The starting design is an antibody Fv directed at leucyl/phenylalanyl-tRNA--protein transferase (aat) from Deinococcus radiodurans. All structures and binding outcomes here are computed predictions, not measurements.

Target: MLAHMPAARTFLQHPDPLTREIAEGYAGGSFLMDNGDGLRWYGVPGRALVPLTEDAGLHVARRMRRELKHFRPSVDLAFDEVIAGCRGHLPGSPERDGEWISDELVEIYQHLHTTGLAHSFEVWQGDELAGGVLGLALGGAFIAESKFHRLTNGSKAALIHLAEHLDRQGFALLDAQIQNPHLATLGVYEVTDKEYRRLLRRALALDVEL

Starting design: VH: QVQLQESGPGLVKPSQTLSLTCSFSGFSLSTEGVGVGWIRQPSGKGLEWLAYIYFEDEKSYNPSLKSRLTISKDTSKNQVSLKITSVTAADTAVYFCARDLMYEFHGWPEFDYWGQGTLVTVSS VL: DIQMTQSTSSLSASVGDRVTITCRASQGISNYLSWYQQKPGKAVKLLIYKASKLQSGVPSRFSGSGSGTDYTLTISSLQQEDFATYFCQQYLKWPVTFGQGTKLEIK

Co-folded model of the target and the binder:
């Protein structure tokens, strides 16, 4: 029988030192960025959270709900393509998206993918990758690092499908880090850093998989 | 070529409603992640943001002015409008509209393209 | 609100000089800072975003640096067309806020 370990302890006690270090940083409420200054750990006084269901506050317009049926979700089918999309390297991506994702950070994400901490969530129209989300799965918390679209509504569809997938899988937390107007259209809300760490501790205790 | 241009009345009497229009080209507010904001600069003072409107009609207002502000868009005409009710001399300023592209998870609007501004004077 | 302060309101320099303009935030803004150039009667131009990244079409003599609460715009060799007012803006936290500006003059 395969050993089934709680996902957060799996990474916090992982034999690979890099996976352990990254998991510890995110479990403590920080996140990595390269904002032109080299790779650094960041924290913010207000943390942006995505509600997992409409009852919890996720806002999905009726028209968007119908259009979601044309986007097929998947997990980890196109990890490198999702990274490239998040960096603005695929056709249709905005020019400045993902500039904080340095080559060094790409190597870290690729490594974390091999150890099971980093994941991609994809949405497809036909055979075409329409959009996606890059993030980390740590216990019952999913920390969304970046998203992109190639087709109209692709990034919005990816985030909505991800929220619904996480709810079905028993996750407690979808973390978008810093609020912005695009996220606000989906019902994303801020909590204090203290409240975020409280919610994170509870999510990390959950034994769920993406 | 991204361009924005403000138009307004030039002169408005106290207590009236100030109406401003931003006409733009080279982009559309139907594009995911696109927004247009209004910023003003009173004579001898710094810049003050007023309101933003985004592709899905999400609106944000300066809290100190919120009760007096209304922002709206007409996507088919590539226009954004701002109304300011009950104007006083304190509303005399140069008014700018500006574009933002918001696809990042991290951060609020910054403005990559601005109009030239339109002067509005509130005087009897 | 995060207050942005530009301690120098006016600065005089000659063509060819290296010029620095500073901006301080009332709390850390994690490099979510833009620099703008304003000339009378002209559209405001974005010069620098994310504290240090050069906007497309902006001459390489412009650069930005800093972190935390303290940020700097540098013009490495001042040109005639660079006389303008320069201001910073933070965009980490709502509401976005601007510095009051630094006017760069020849003399």
């Amino acid at each position: 029988m395969l050993a089934h370990m709680p996902a957060a302890r799996t990474f916090l006690q992982h034999p690979d030192p890099l996976t352990r270090e990254i998991a510890e940083g995110y479990a403590g409420g920080s996140f990595l960025m390269d904002n032109g200054d080299g790779l650094r750990w960041y924290g913010v006084p207000g943390r942006a959270l995505v509600p997992l269901t409409e009852d919890a506050g996720l806002h999905v317009a009726r028209r968007m709900r119908r259009e979601l049926k044309h986007f097929r979700p998947s997990v980890d089918l196109a990890f490198d393509e999702v990274i490239a999309g998040c960096r603005g390297h695929l056709p249709g991506s905005p020019e400045r998206d993902g500039e904080w994702i340095s080559d060094e950070l790409v190597e870290i994400y690729q490594h974390l993918h091999t150890t099971g901490l980093a994941h991609s969530f994809e949405v497809w129209q036909g055979d075409e990758l329409a959009g996606g989300v890059l993030g980390l799965a740590l216990g019952g918390a999913f920390i969304a690092e970046s998203k992109f679209h190639r087709l109209t509504n692709g990034s919005k569809a990816a985030l909505i499908h991800l929220a619904e997938h996480l709810d079905r899988q028993g996750f407690a937390l979808l973390d978008a880090q810093i609020q912005n107007p695009h996220l606000a259209t989906l019902g994303v809300y801020e909590v204090t850093d203290k409240e975020y760490r409280r919610l994170l501790r509870r999510a990390l205790a959950l034994d769920v998989e993406l | 070529q991204v361009q924005l241009q403000e138009s307004g009345p030039g002169l408005v009497k106290p207590s009236q409603t100030l109406s401003l229009t931003c006409s733009f080209s080279g982009f559309s507010l139907s594009t995911e992640g696109v927004g247009v904001g209004w910023i003003r600069q009173p004579s001898g003072k710094g810049l003050e943001w007023l309101a933003y409107i985004y592709f899905e009609d999400e609106k944000s207002y300066n809290p100190s002015l919120k009760s007096r502000l209304t922002i709206s868009k007409d996507t088919s005409k590539n226009q954004v409008s701002l109304k300011i009710t009950s104007v006083t001399a304190a509303d005399t300023a140069v008014y700018f509209c500006a574009r933002d592209l918001m696809y990042e998870f991290h951060g609020w609007p910054e403005f990559d393209y601005w109009g030239q501004g339109t002067l509005v004077t509130v005087s009897s | 609100d995060i207050q942005m302060t530009q301690s120098t309101s006016s600065l005089s320099a000659s063509v060819g000089d290296r010029v620095t303009i500073t901006c301080r935030a009332s709390q850390g803004i994690s490099n979510y800072l833009s620099w703008y150039q304003q000339k009378p009667g002209k559209a405001v131009k974005l010069l620098i975003y994310k504290a240090s990244k050069l906007q497309s079409g902006v001459p390489s003599r412009f650069s930005g640096s800093g972190s935390g609460t303290d940020y700097t715009l540098t013009i490495s060799s001042l040109q005639q067309e660079d006389f303008a007012t320069y201001f910073c803006q933070q965009y980490l936290k709502w509401p976005v806020t601007f510095g009051q500006g630094t006017k760069l003059e020849i003399k």

HC and LC mark the binder's heavy and light chains, each numbered sequentially. CDR-H3 sets HC Phe105 against target strand residues including Ala144 and Ala176, with HC His106 against target Met33 and Trp100. CDR-H2 lies along target Pro181 and His182, while the LC reaches target Asn35, Ile178 and Glu190. Each variant is compared with the parent sequence, the best design so far.

HC Glu104Arg reverses a CDR-H3 charge near target Asp97, at a residue whose backbone hydrogen-bonds to target Asn180. Is this variant predicted to bind better or worse?

Result: Worse; predicted binding drops, and the swap is not kept. Arginine might seem a natural partner for aspartate, but the complex has no reliable pose, so contacts cannot explain the loss.

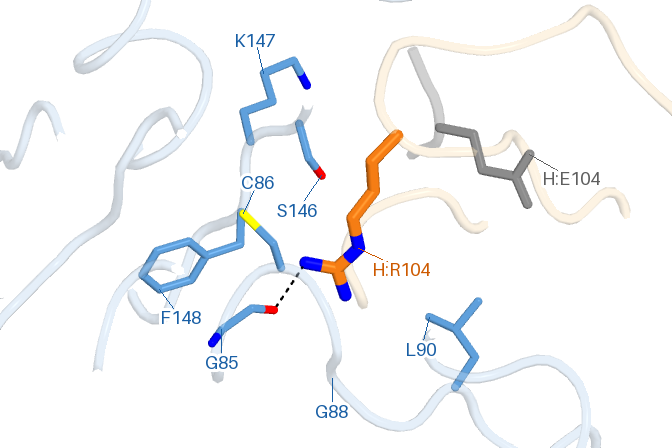
HC Glu104Arg with target Ser146, Lys147 and Phe148, showing the old side chain in gray, the new in orange and target residues in blue. Here and below, any dashes link polar atoms that lie close in one sampled model; the description keeps to bonds found in a majority of the models.

LC Tyr32 in CDR-L1 rests against target Ile178. Does LC Tyr32Arg reduce predicted binding?

Result: Yes, predicted binding falls, so tyrosine stays. The variant's placement is uncertain, but a charged side chain probably suits the nonpolar isoleucine less well than an aromatic ring does.

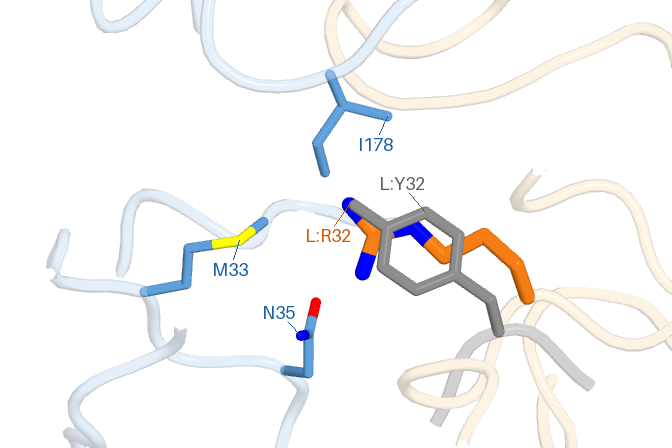
LC Tyr32Arg with target Met33, Asn35 and Ile178.

HC Glu104 sits near the like charge of target Asp97 and bonds through its backbone to target Asn180. Would HC Glu104Asp hurt the modelled grip?

Result: No, it is expected to improve it, and this variant becomes the parent sequence. The shorter acid hydrogen-bonds to target Trp100 and Ser146 and nestles against the serine, while the backbone bond is lost. Target Asp97 remains close, so the gain probably reflects better hydrogen-bond geometry more than relief from repulsion.

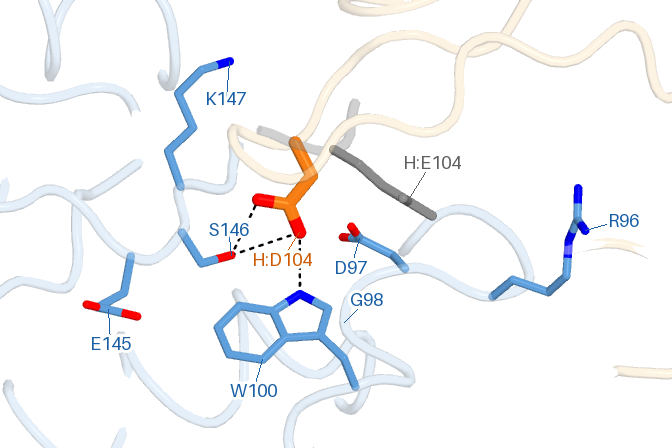
HC Glu104Asp with target Asp97, Trp100 and Ser146.

LC Trp94 in CDR-L3 now touches target Pro181. Is LC Trp94Leu predicted to bind better or worse than the parent sequence?

Result: Far worse; predicted binding drops sharply, and tryptophan stays. No dependable pose emerges. Proline often stacks well on aromatic rings, and leucine may lack the broad face needed here.

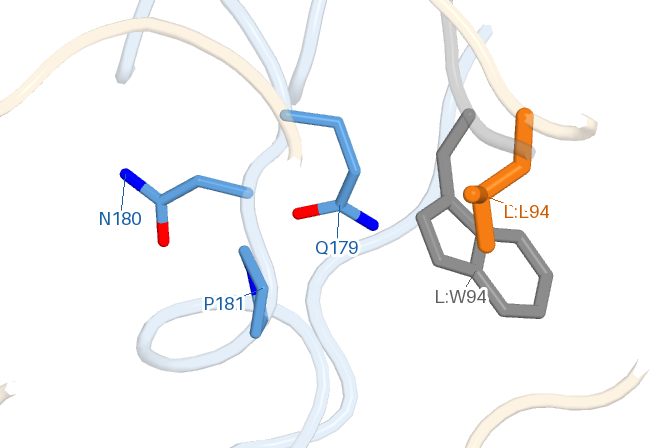
LC Trp94Leu with target Gln179, Asn180 and Pro181.

HC Phe55 in CDR-H2 leans on target His182. Does HC Phe55His reduce computed binding?

Result: Yes, computed binding declines, and the swap is set aside. The new histidine makes no stable target contact, and neighbouring HC Glu56 trades its salt bridge with target Lys156 for one with target Arg63. The smaller, more polar ring seems less able to hold its place against the target histidine.

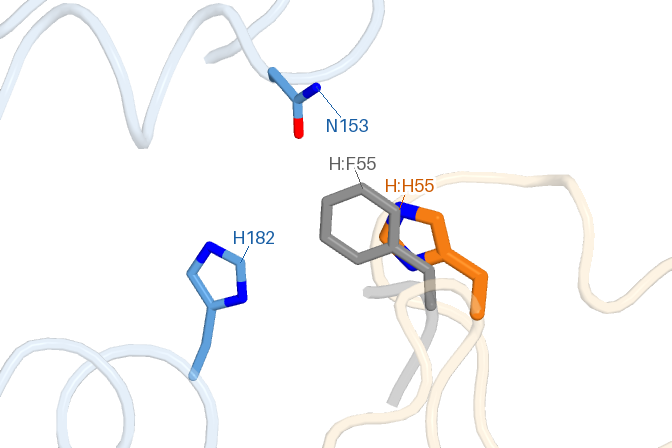
HC Phe55His with target Asn153 and His182.

HC Phe55Trp replaces the same phenylalanine lying against target His182. Would it hurt the predicted grip?

Result: No, the predicted grip improves greatly, and the swap joins the parent sequence. Tryptophan keeps the contact with target His182 and adds a hydrogen bond to target Asn153. Nearby, HC Glu56 gains a hydrogen bond to target His182, and HC Ser60 gains one to the backbone of target Pro181. Histidine can also donate a hydrogen bond, so the advantage likely lies in combining a donor with a large aromatic surface.

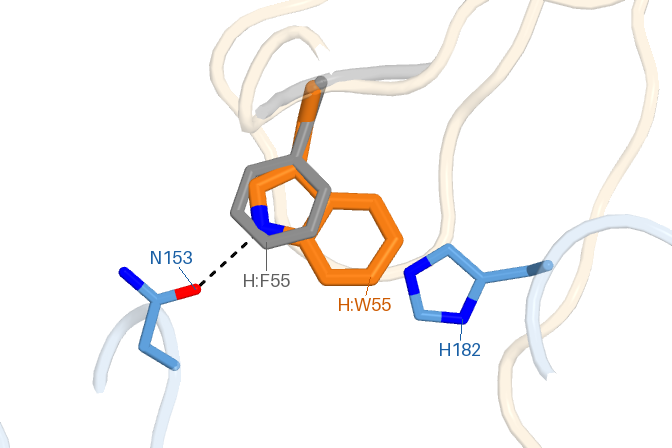
HC Phe55Trp with target Asn153 and His182.

HC Met102 in CDR-H3 lies across target Asn180, Pro181 and His182. Is HC Met102Ile expected to bind better or worse?

Result: Neither; predicted binding is about the same, and the parent sequence stands. The shorter, branched isoleucine touches only target His182, suggesting that methionine's wider contact adds little.

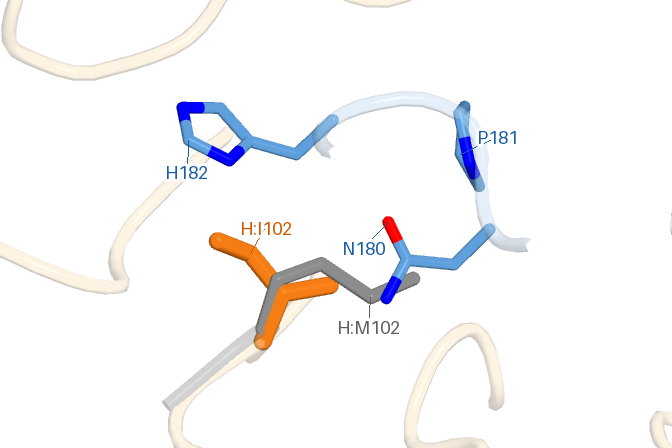
HC Met102Ile with target Asn180, Pro181 and His182.

HC His106 in CDR-H3 fits among target Met33, Trp100, Gln177 and Ile178, hydrogen-bonding to the glutamine. Does HC His106Asp reduce modelled binding?

Result: Yes, modelled binding falls steeply, so histidine remains. The variant cannot be placed with confidence. A plausible reason is that aspartate removes a well-fitted ring and brings a charge into largely nonpolar surroundings.

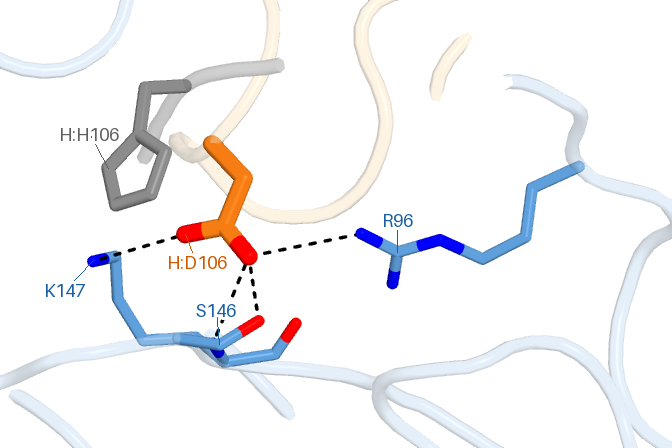
HC His106Asp with target Arg96, Ser146 and Lys147, the old binder overlaid on the new pose.

LC Lys50 in CDR-L2 touches target Asn35 and hydrogen-bonds to it. Would LC Lys50Leu loosen the predicted hold?

Result: No, binding is expected to stay about level, and the swap is not carried forward. Leucine still touches the asparagine but cannot supply the hydrogen bond, which therefore appears dispensable.

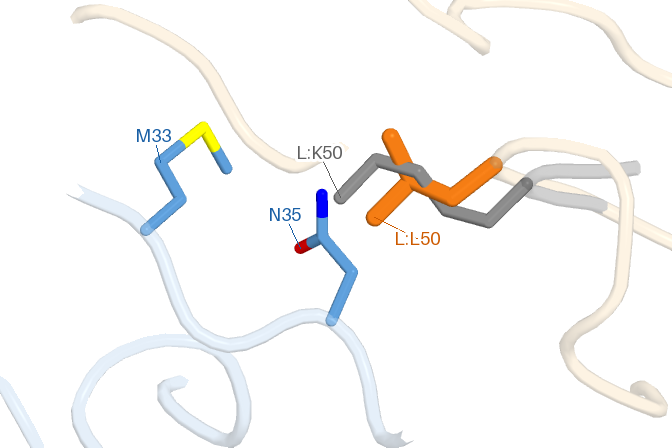
LC Lys50Leu with target Met33 and Asn35.

LC Lys93 in CDR-L3 forms a salt bridge with target Glu190. Is LC Lys93Tyr predicted to bind better or worse?

Result: Neither; the prediction is much the same, and lysine stays. Tyrosine gives up the salt bridge and settles against target Pro45. One contact may offset the other, or neither may matter much.

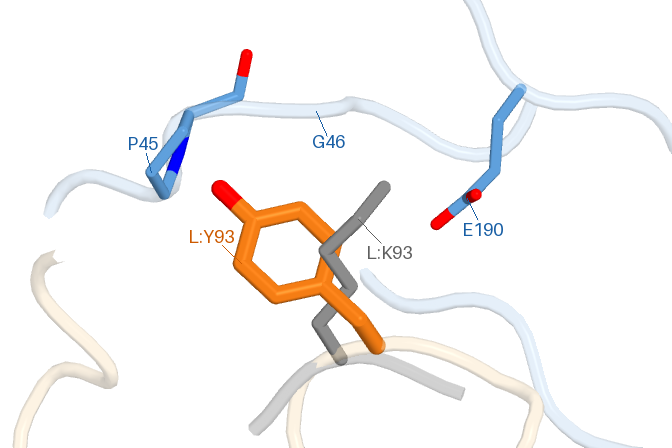
LC Lys93Tyr with target Pro45, Gly46 and Glu190.

HC Met102Glu puts an acid where methionine meets target Asn180, Pro181 and His182. Does it reduce predicted binding?

Result: No, predicted binding increases, making this the parent sequence. Glutamate touches target Asn180 and His182 and hydrogen-bonds to the asparagine. Target Arg96 also switches its salt bridge from HC Asp112 to HC Asp104, while two LC interactions with target Glu99 disappear. Since isoleucine makes little difference here, the benefit probably comes from adding a polar tip with similar reach to methionine.

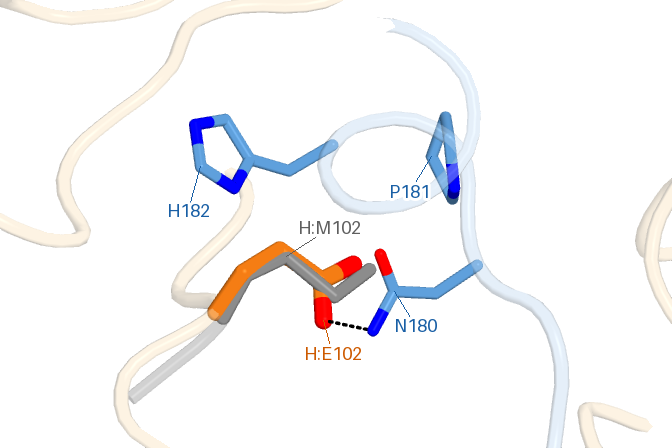
HC Met102Glu with target Asn180, Pro181 and His182.

HC Glu32 in CDR-H1 touches target His149 and Thr152 and hydrogen-bonds to the target backbone from Asn153 through Lys156. Would HC Glu32His hurt the modelled grip?

Result: Yes, it is predicted to weaken binding severely, and glutamate is retained. There is no trustworthy pose to inspect. A carboxylate can accept hydrogen bonds from several consecutive backbone NH groups, an arrangement histidine probably cannot reproduce.

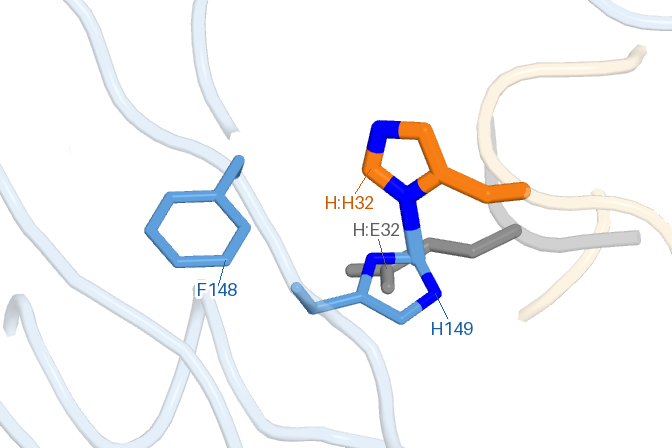
HC Glu32His with target Phe148 and His149, the old binder overlaid on the new pose.

LC Trp94 now covers target Gln179, Asn180, Pro181 and Ala184. Is LC Trp94Val expected to bind better or worse than the parent sequence?

Result: Worse; computed binding drops, and the swap is left out. Valine keeps the first three contacts but misses target Ala184, and HC Ser60 loses its bond to the backbone of target Pro181. Together with the leucine variant, this suggests that smaller aliphatic side chains cannot match tryptophan's coverage.

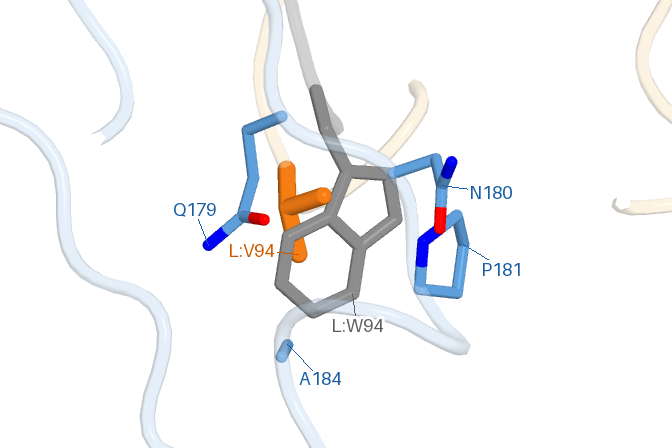
LC Trp94Val with target Gln179, Asn180, Pro181 and Ala184.

HC Glu58 in CDR-H2 hydrogen-bonds to target His59, forms a salt bridge with target Lys156 and touches target Thr185. Does HC Glu58Leu reduce predicted binding?

Result: Yes, the predicted loss is large, so the parent sequence stands. Leucine touches target Pro181 and Thr185 but makes neither polar interaction. The binder shifts, and HC Glu32 loses its bonds to the backbone of target Ser155 and Lys156. The acid at HC position 58 may therefore help align neighbouring contacts too.

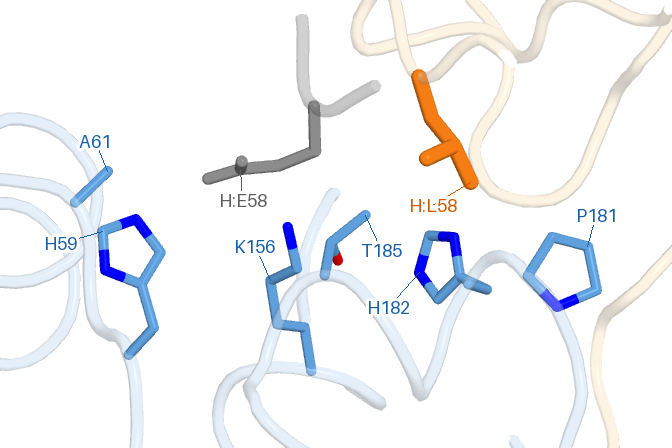
HC Glu58Leu with target His59, Lys156, Pro181 and Thr185.

The best design overall carries HC Glu104Asp, HC Phe55Trp and HC Met102Glu. It is predicted to bind far better than the starting design, with a confidently modelled interface.

Final design: VH: QVQLQESGPGLVKPSQTLSLTCSFSGFSLSTEGVGVGWIRQPSGKGLEWLAYIYWEDEKSYNPSLKSRLTISKDTSKNQVSLKITSVTAADTAVYFCARDLEYDFHGWPEFDYWGQGTLVTVSS VL: DIQMTQSTSSLSASVGDRVTITCRASQGISNYLSWYQQKPGKAVKLLIYKASKLQSGVPSRFSGSGSGTDYTLTISSLQQEDFATYFCQQYLKWPVTFGQGTKLEIK

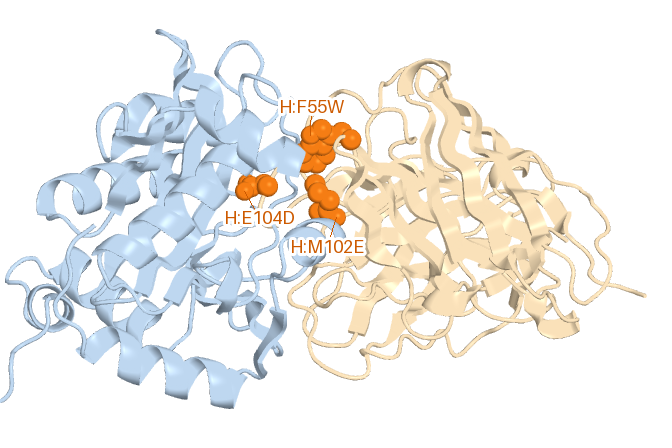
The whole final complex, with the target pale blue, the binder pale orange and side chains that differ from the start as orange spheres.

What does this target want from a binder? The predictions favor large aromatic faces around target Pro181 and His182, supplied by LC Trp94 and HC Trp55. They also favor rings beside target Met33 and Ile178, supplied by HC His106 and LC Tyr32. HC Phe105 makes extensive contact with the target's strands, though no variant tests it.

Around these rings, the predictions favor well-placed acids: HC Glu32 at the target backbone from Asn153 to Lys156, HC Glu58 by target His59 and Lys156, HC Glu102 by target Asn180, and the shorter HC Asp104 by target Ser146 and Arg96. LC positions 50 and 93 tolerate the swaps tried. The predictions argue against shrinking the aromatics, exchanging rings for charged side chains, or replacing acids that hold hydrogen-bond networks. Nor do they support reversing a charge merely because a like charge sits nearby.